Designing a minibinder against a Caldisphaera acetyltransferase

The target is an acetyltransferase from Caldisphaera, possibly a single domain of it.

Target sequence: MFDTGMIVRKANKNDLQGLSELIYRFYAFNEEFDSSWAISPNAREEANKMAENMINDPNINVYVAVYDNLLIGYIKSITNENPLLINNKIEIIKELYVKPQMRRSGIASLLIQKLSEEISKKGVKYIAVEFPVQNWIATDLYKKLGFRPYSTTYIKEV

Starting binder sequence: MDFKELHKMLVKMRKVTAKMIRKEPDNDDVGQLLAQIFRLELAVNKQDPKKLPKIEKQVKAAYKTFLKLAKEVGVDPDDATDDN

Structure prediction before any mutation:
């Protein structure tokens, strides 16, 4: 079996610049699906801060897809815990982005697979994802990957 | 060409195309070439002998595009050394 040059690994501090760019693009892409996702005028600066914060936060899992030293995608998740439930830990994918030219090549699946393997080692049985409900691209992807509707969040302007 | 030879060709193209990306990060044609190379590496990695003639044809077509873009971007198509 030949090496494809694709590495899926945990993000580290050397990824900060590339990761910041992908975070910005994730939010810029998703703002088109709901007005509550409108990005800040300071979004590029805030993406830099977020990249650093999520690599350093032990409650946040971040994996990157690297192709010949090019950072082409990332996945960010948190572990949600409710000790009142038998399955008291659920990993929640908060962000998943792959550069547009590299889409439809299975890279999102590789990122999800890597995350799933790592959380399974920690005894986490379920993986969920959150995204704007009008993001039909995400809906189609996750349905094809076997995700089913799990919970609902309603938003109201006050 | 066999899968080993096709793989070597794809690795060379990948490394040089990555140099093109670093030089012109927003070049959509180069980005699409990189994606094409990745999909061909996946196909070669399956080592399905029934698909070898089709994969060879696709790799040769990608190589033609690769040479064109290397010239346009100004990257040596024979320089597969890693950039640090």
């Amino acid at each position: 079996m030949f090496d494809t040059g694709m590495i899926v690994r945990k993000a580290n501090k050397n990824d900060l610049q590339g990761l910041s760019e992908l975070i910005y693009r994730f939010y810029a892409f998703n703002e088109e699906f709901d007005s509550s996702w409108a990005i800040s005028p300071n979004a590029r600066e805030e993406a830099n801060k977020m990249a650093e914060n999520m690599i350093n936060d032990p409650n946040i899992n971040v994996y990157v897809a690297v192709y010949d030293n090019l950072l082409i995608g990332y996945i960010k998740s948190i572990t949600n815990e409710n000790p009142l439930l038998i399955n008291n830990k659920i990993e929640i994918i908060k962000e998943l982005y792959v550069k547009p030219q590299m889409r439809r090549s299975g890279i999102a699946s590789l990122l999800i697979q890597k995350l799933s393997e790592e959380i399974s080692k920690k005894g986490v049985k379920y993986i969920a994802v959150e995204f704007p409900v009008q993001n039909w691209i995400a809906t189609d992807l996750y349905k094809k990957l076997g995700f089913r509707p799990y919970s609902t969040t309603y938003i109201k302007e006050v | 060409m066999d899968f080993k030879e096709l793989h070597k060709m794809l690795v060379k193209m990948r490394k040089v195309t990555a140099k093109m990306i670093r030089k012109e990060p927003d070049n959509d044609d180069v980005g699409q070439l990189l994606a094409q190379i990745f999909r061909l590496e996946l196909a070669v990695n399956k080592q399905d002998p029934k698909k070898l003639p089709k994969i060879e044809k696709q790799v040769k077509a990608a190589y033609k595009t690769f040479l064109k873009l290397a010239k346009e971007v100004g990257v040596d198509p024979d320089d597969a050394t890693d950039d640090n």

However plausible they seem, all the structures and binding effects here are computed, not measured.

Variant 1. What does F38->Y, in the binder's second helix, do to the starting design? Prediction: binding is improved. Like phenylalanine, tyrosine lies against the target's M6, Y67, M102, S105 and I107 and keeps a backbone hydrogen bond to Y67. Neighboring binder R39 gains a hydrogen bond to the target's Q101 backbone, but no new contact at position 38 explains the benefit. This becomes the incumbent, the design on which subsequent substitutions are made.

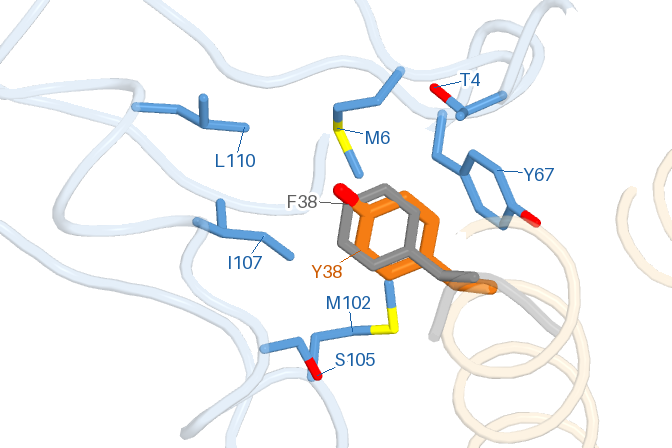
F38->Y beside the target's M6, Y67, M102 and I107, with the old side chain gray, the new one orange and target residues blue. Throughout, dashed lines are the polar contacts of just the one model drawn; the discussion ignores those that don't recur across predictions.

Variant 2. How does R39->K/E41->H, in the same helix, compare? Prediction: it is inferior by the score. Arginine hydrogen-bonds to the target's S105 and the backbone of Q101 and R103, whereas lysine, with fewer donors, only grazes that region. Histidine keeps glutamate's contact with target T4 but loses its hydrogen bond to Y67. Either loss could be responsible.

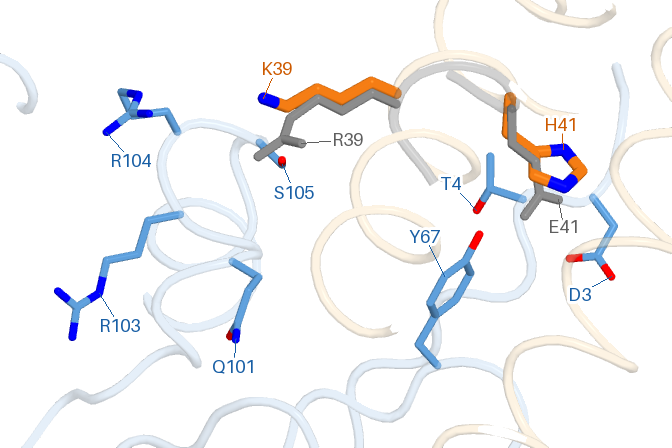
R39->K/E41->H with the target's T4, Y67, Q101, R103 and S105.

Variant 3. What follows from G31->N/A35->G, a turn apart in the second helix? Prediction: a gain in binding. Asparagine supplies an amide that hydrogen-bonds to the target's K99 and rests against Q101. Glycine gives up most of alanine's contact with Q101 and M102, while binder L34 now reaches M102. The shares of the two substitutions are unknown, and both enter the incumbent.

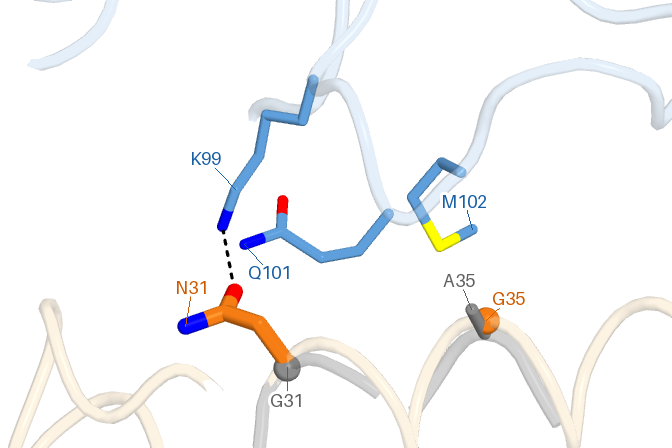
G31->N/A35->G with the target's K99, Q101 and M102.

Variant 4. What about I21->M/G35->F, one in each helix? Prediction: the variant binds much more weakly. Methionine touches the target's L70 as isoleucine does, and phenylalanine meets Q101 and M102. However, binder N31, Q32 and L34 lose their respective contacts with target K99, Q101 and M102. The ring may prop the helix away, though methionine could also contribute.

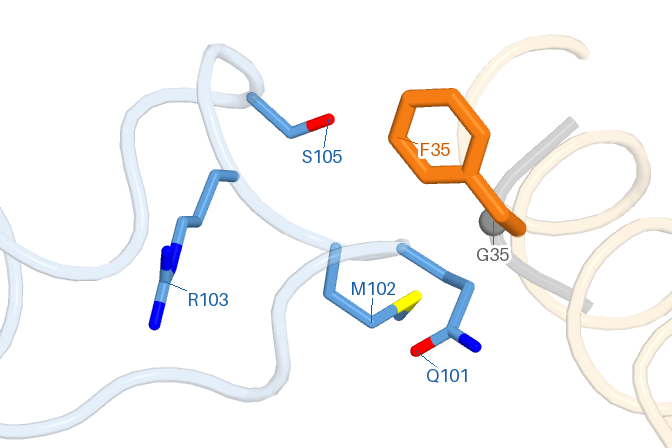
G35->F with the target's Q101, M102, R103 and S105.

Variant 5. What does E41->H do alone? Prediction: binding is essentially unchanged, so the incumbent stays. Binder positions 38 and 41 lose their hydrogen bonds to the target's Y67, and binder K15 loses its salt bridge to D68. New contacts from binder R14 and Y38 to target T4 may compensate. This points to R39->K as the likelier liability in variant 2.

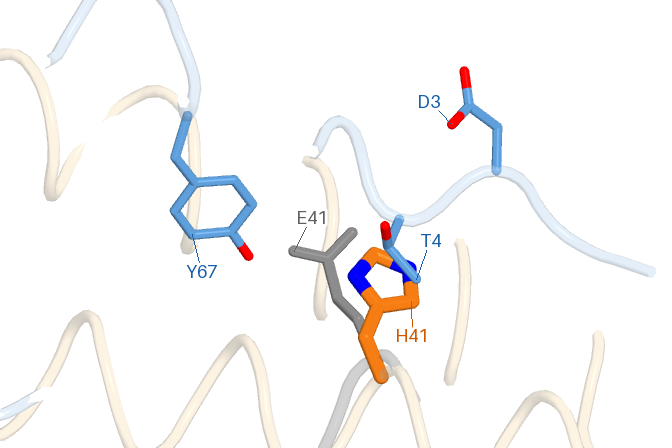
E41->H with the target's D3, T4 and Y67.

Variant 6. Does V44->I, late in the second helix, alter binding? Prediction: there is no clear change. Both branched, nonpolar side chains rest on the target's F2, and the extra carbon brings no evident advantage. The incumbent keeps valine.

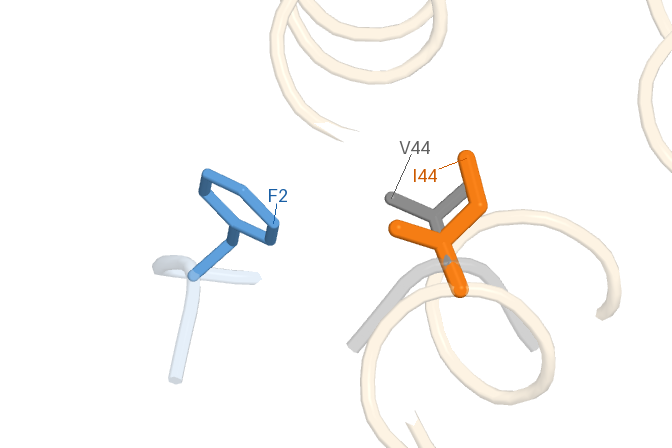
V44->I beside the target's F2.

Variant 7. How does E41->Y fare? Prediction: a large loss in binding. Tyrosine lies against the target's D3 and T4, while the hydrogen bonds to Y67 and binder K15's salt bridge disappear. Histidine gives up the same bonds without penalty, so they cannot be the whole explanation. The larger ring may fit poorly here.

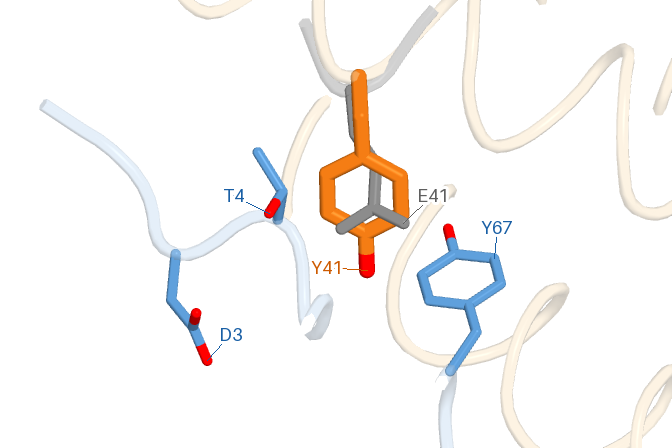
E41->Y with the target's D3, T4 and Y67.

Variant 8. What comes of F3->V/K4->L/Q47->F, at the start of the first helix and in the loop after the second? Prediction: binding is about the same. All three positions touch the target's F2 before and after, and the new phenylalanine also reaches M1. This end of the target seems tolerant of different side chains. None of the three is kept.

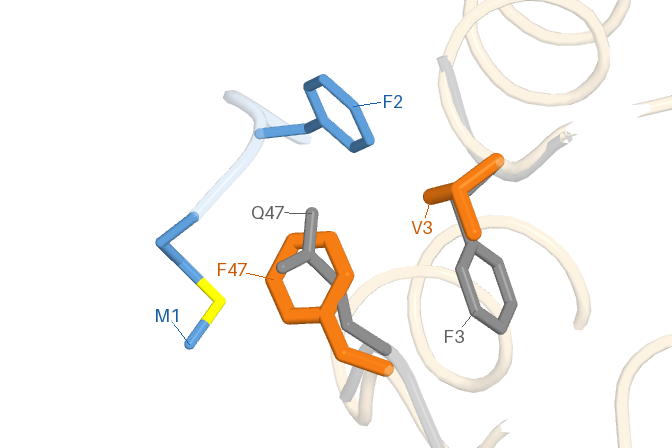
F3->V and Q47->F with the target's M1 and F2.

Variant 9. Where does G35->K/V44->S leave the design? Prediction: binding is reduced. Lysine reaches the target's M102 and hydrogen-bonds to the R103 backbone, but binder Q32 and R39 lose their hold on Q101. The small, polar serine loses valine's contact with target F2. Crowding at 35, lost packing at 44, or both could account for the result.

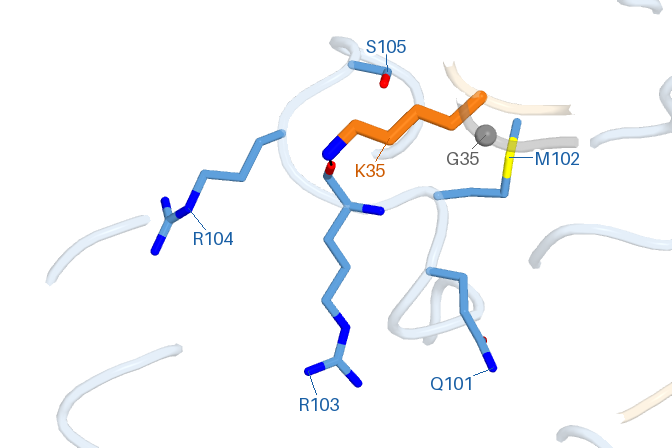
G35->K with the target's Q101, M102 and R103.

Variant 10. What is the effect of E41->I? Prediction: it is expected to hurt binding. Isoleucine touches the target's T4 but cannot hydrogen-bond to Y67. Since histidine also lacks that bond, the contacts do not fully explain the loss. A branched, wholly nonpolar side chain may suit these polar surroundings less well.

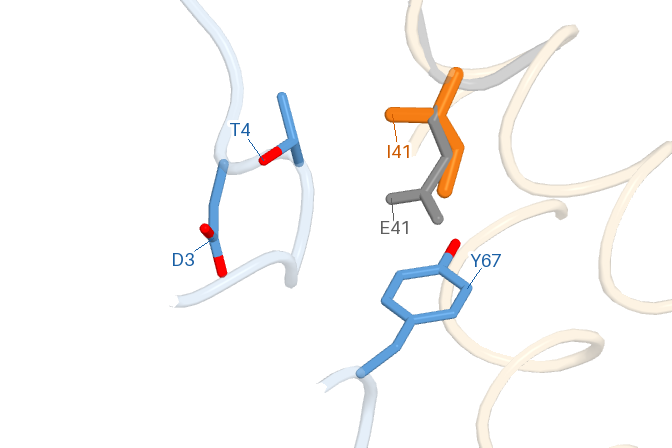
E41->I with the target's D3, T4 and Y67.

Variant 11. What happens with R14->I, in the first helix? Prediction: the variant binds more weakly. Isoleucine preserves contact with the target's Y67 and D68 but cannot replace arginine's salt bridge to D68. With only this residue changed, the likely lesson is that packing alone is no substitute for the charge pair.

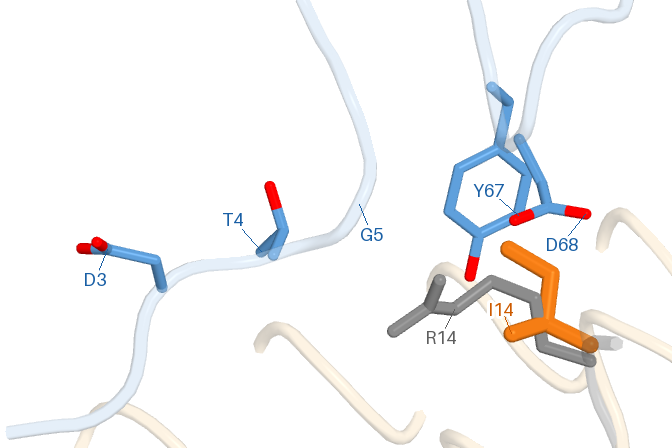
R14->I with the target's Y67 and D68.

Variant 12. How does A18->L/R22->V/Y38->V, spanning both helices, perform? Prediction: it is inferior by the score. Leucine keeps alanine's contacts with the target's D68 and L70. Valine at 22 loses both arginine's hydrogen bond to the D68 backbone and its packing against L70. Valine at 38 reaches only Y67, leaving the rest of the ring's largely nonpolar patch. Either shortened side chain is a plausible cause.

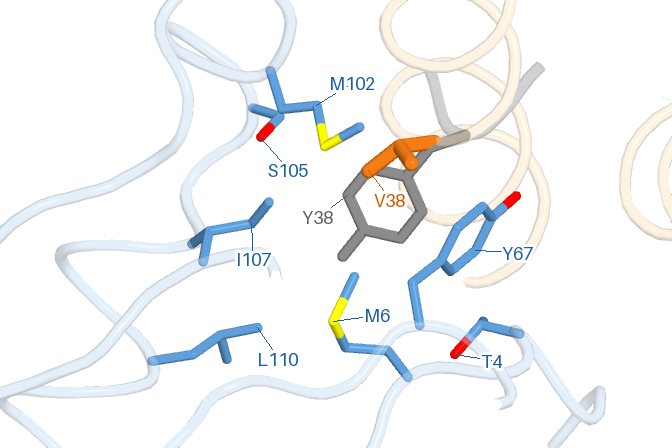
Y38->V with the target's M6, Y67, M102, S105 and I107.

Variant 13. What does N45->S, at the end of the second helix, do? Prediction: binding is effectively unchanged. Asparagine contacts the target's M1 and F2 and hydrogen-bonds to the F2 backbone, whereas serine only brushes F2 and T4. That bond appears dispensable, perhaps because binder L42 picks up contact with T4. The incumbent stands.

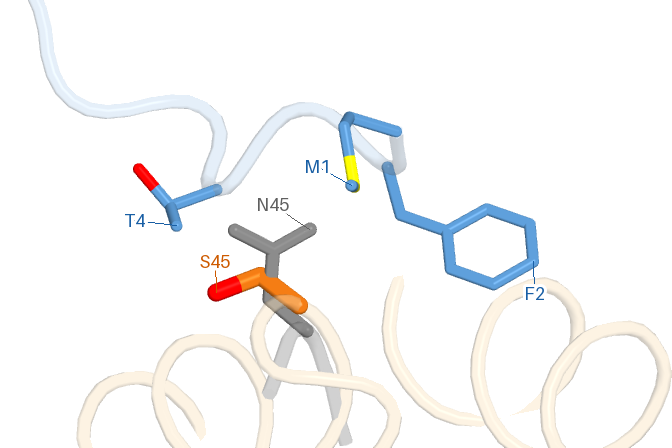
N45->S with the target's M1, F2 and T4.

Variant 14. What results from K15->A/L34->K, one in each helix? Prediction: binding is greatly reduced. In the incumbent, K15 forms a salt bridge with the target's D68, and L34 nestles against Y67 and M102. The variant cannot be placed reliably on the target, so its contacts are unknown. Because variant 5 tolerates losing that salt bridge, a charge at nonpolar position 34 is the stronger suspect.

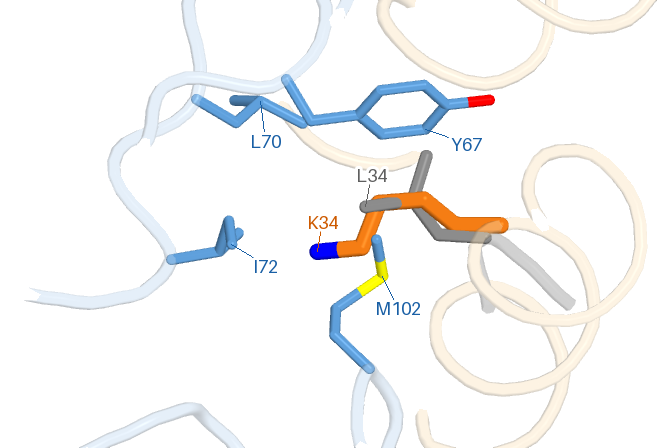
L34->K with the target's Y67, L70, I72 and M102.

Variant 15. How does A18->V/Y38->F compare with the incumbent? Prediction: a loss in binding. Valine keeps alanine's contact with the target's L70 but not with D68, and phenylalanine makes the same contacts as tyrosine. The result agrees with the preference for tyrosine in variant 1, although valine may add a cost of its own.

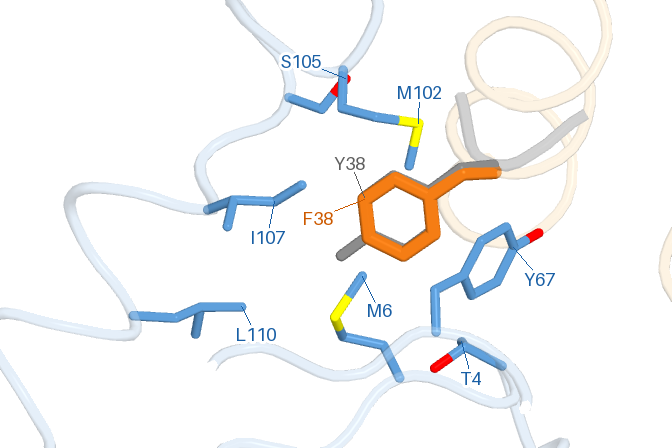
Y38->F with the target's M6, Y67, M102 and I107.

Variant 16. What comes of I21->V/E41->H/N45->Q, across both helices? Prediction: the variant binds more tightly. Valine still meets the target's L70, and glutamine keeps the hydrogen bond to the F2 backbone with less packing. Histidine repeats the trade in variant 5, with bonds to target Y67 and D68 lost and contacts to T4 gained. Binder R39 adds a hydrogen bond to the target's R103 backbone. Histidine alone is neutral, so the benefit presumably involves the other substitutions or their combination. All three join the incumbent.

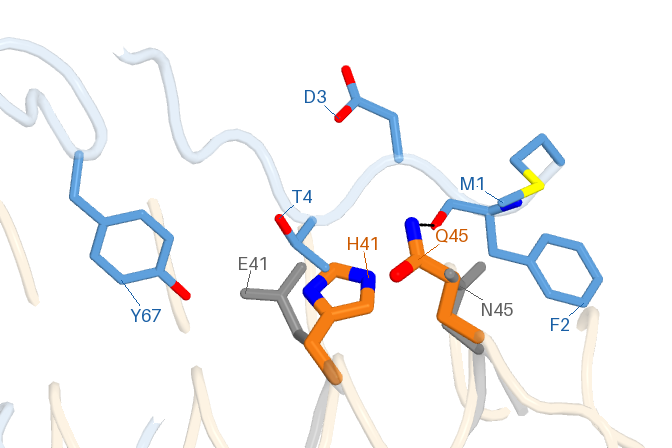
E41->H and N45->Q with the target's F2, T4 and Y67.

Variant 17. What does D26->E do in the loop between the first two helices? Prediction: binding is much as before. Aspartate only skims the target's R25, while the longer glutamate forms a salt bridge with it. Glutamate also approaches the target's like-charged E21, which may cancel the attraction. The incumbent keeps aspartate.

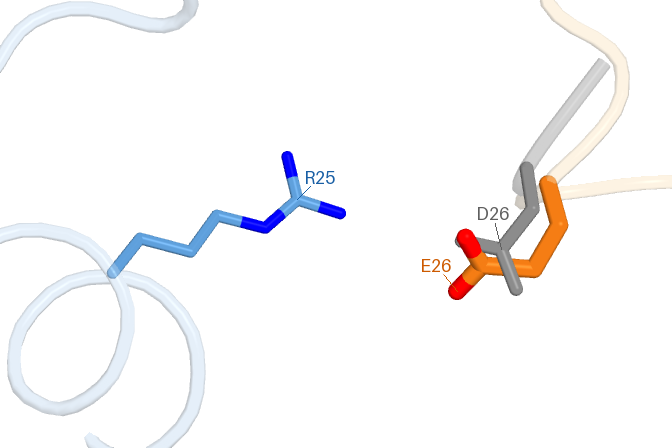
D26->E beside the target's R25.

Variant 18. How does L34->N, in the second helix, fare? Prediction: it is expected to hurt binding. Asparagine keeps leucine's contact with the target's Y67 but loses M102, and binder R39 loses its bond to the R103 backbone. As variant 14 suggests, this position seems to need a nonpolar side chain.

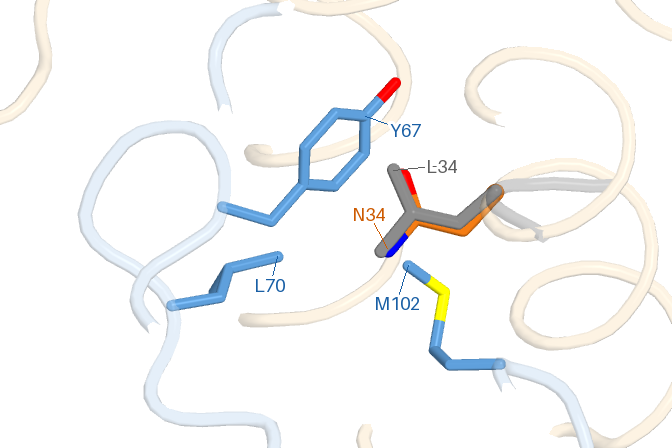
L34->N with the target's Y67, L70 and M102.

The best design overall is variant 16, which carries I21->V/G31->N/A35->G/F38->Y/E41->H/N45->Q. It is far superior to the starting design by the score, and its interface is predicted with confidence.

Final binder sequence: MDFKELHKMLVKMRKVTAKMVRKEPDNDDVNQLLGQIYRLHLAVQKQDPKKLPKIEKQVKAAYKTFLKLAKEVGVDPDDATDDN

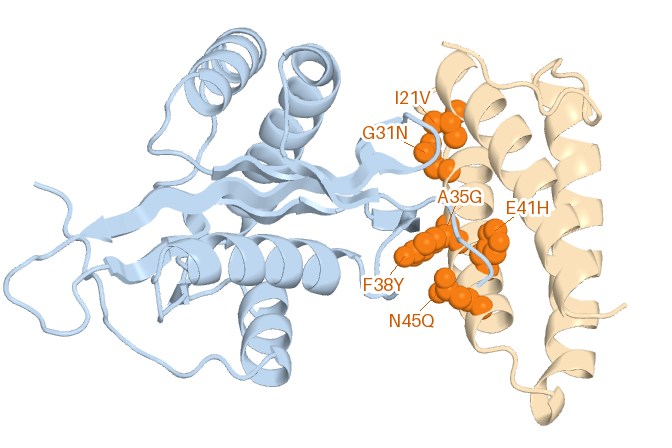
The final complex, with the target pale blue, the binder pale orange and side chains that differ from the start as orange spheres.

The predictions favor a binder that covers the target's patch around M6, Y67, M102 and I107 with an aromatic ring at 38, preferably tyrosine, and a nonpolar leucine at 34. Around this core, they favor arginine at 14 to pair with target D68. With less certainty, since the evidence comes from combined substitutions, they favor arginines at 22 and 39 to bond with the target's backbone, asparagine at 31 to reach K99, and small residues at 18 and 35.

Binder position 41 accepts glutamate or histidine, while tyrosine and isoleucine are expected to weaken binding. The predictions also argue against a polar or charged residue at 34 and, more tentatively, against bulk at 35. Binder positions 3, 4, 44, 45 and 47, around the target's F2, appear more forgiving, and a salt bridge to target R25 brings no predicted gain when it places a negative charge near the target's E21.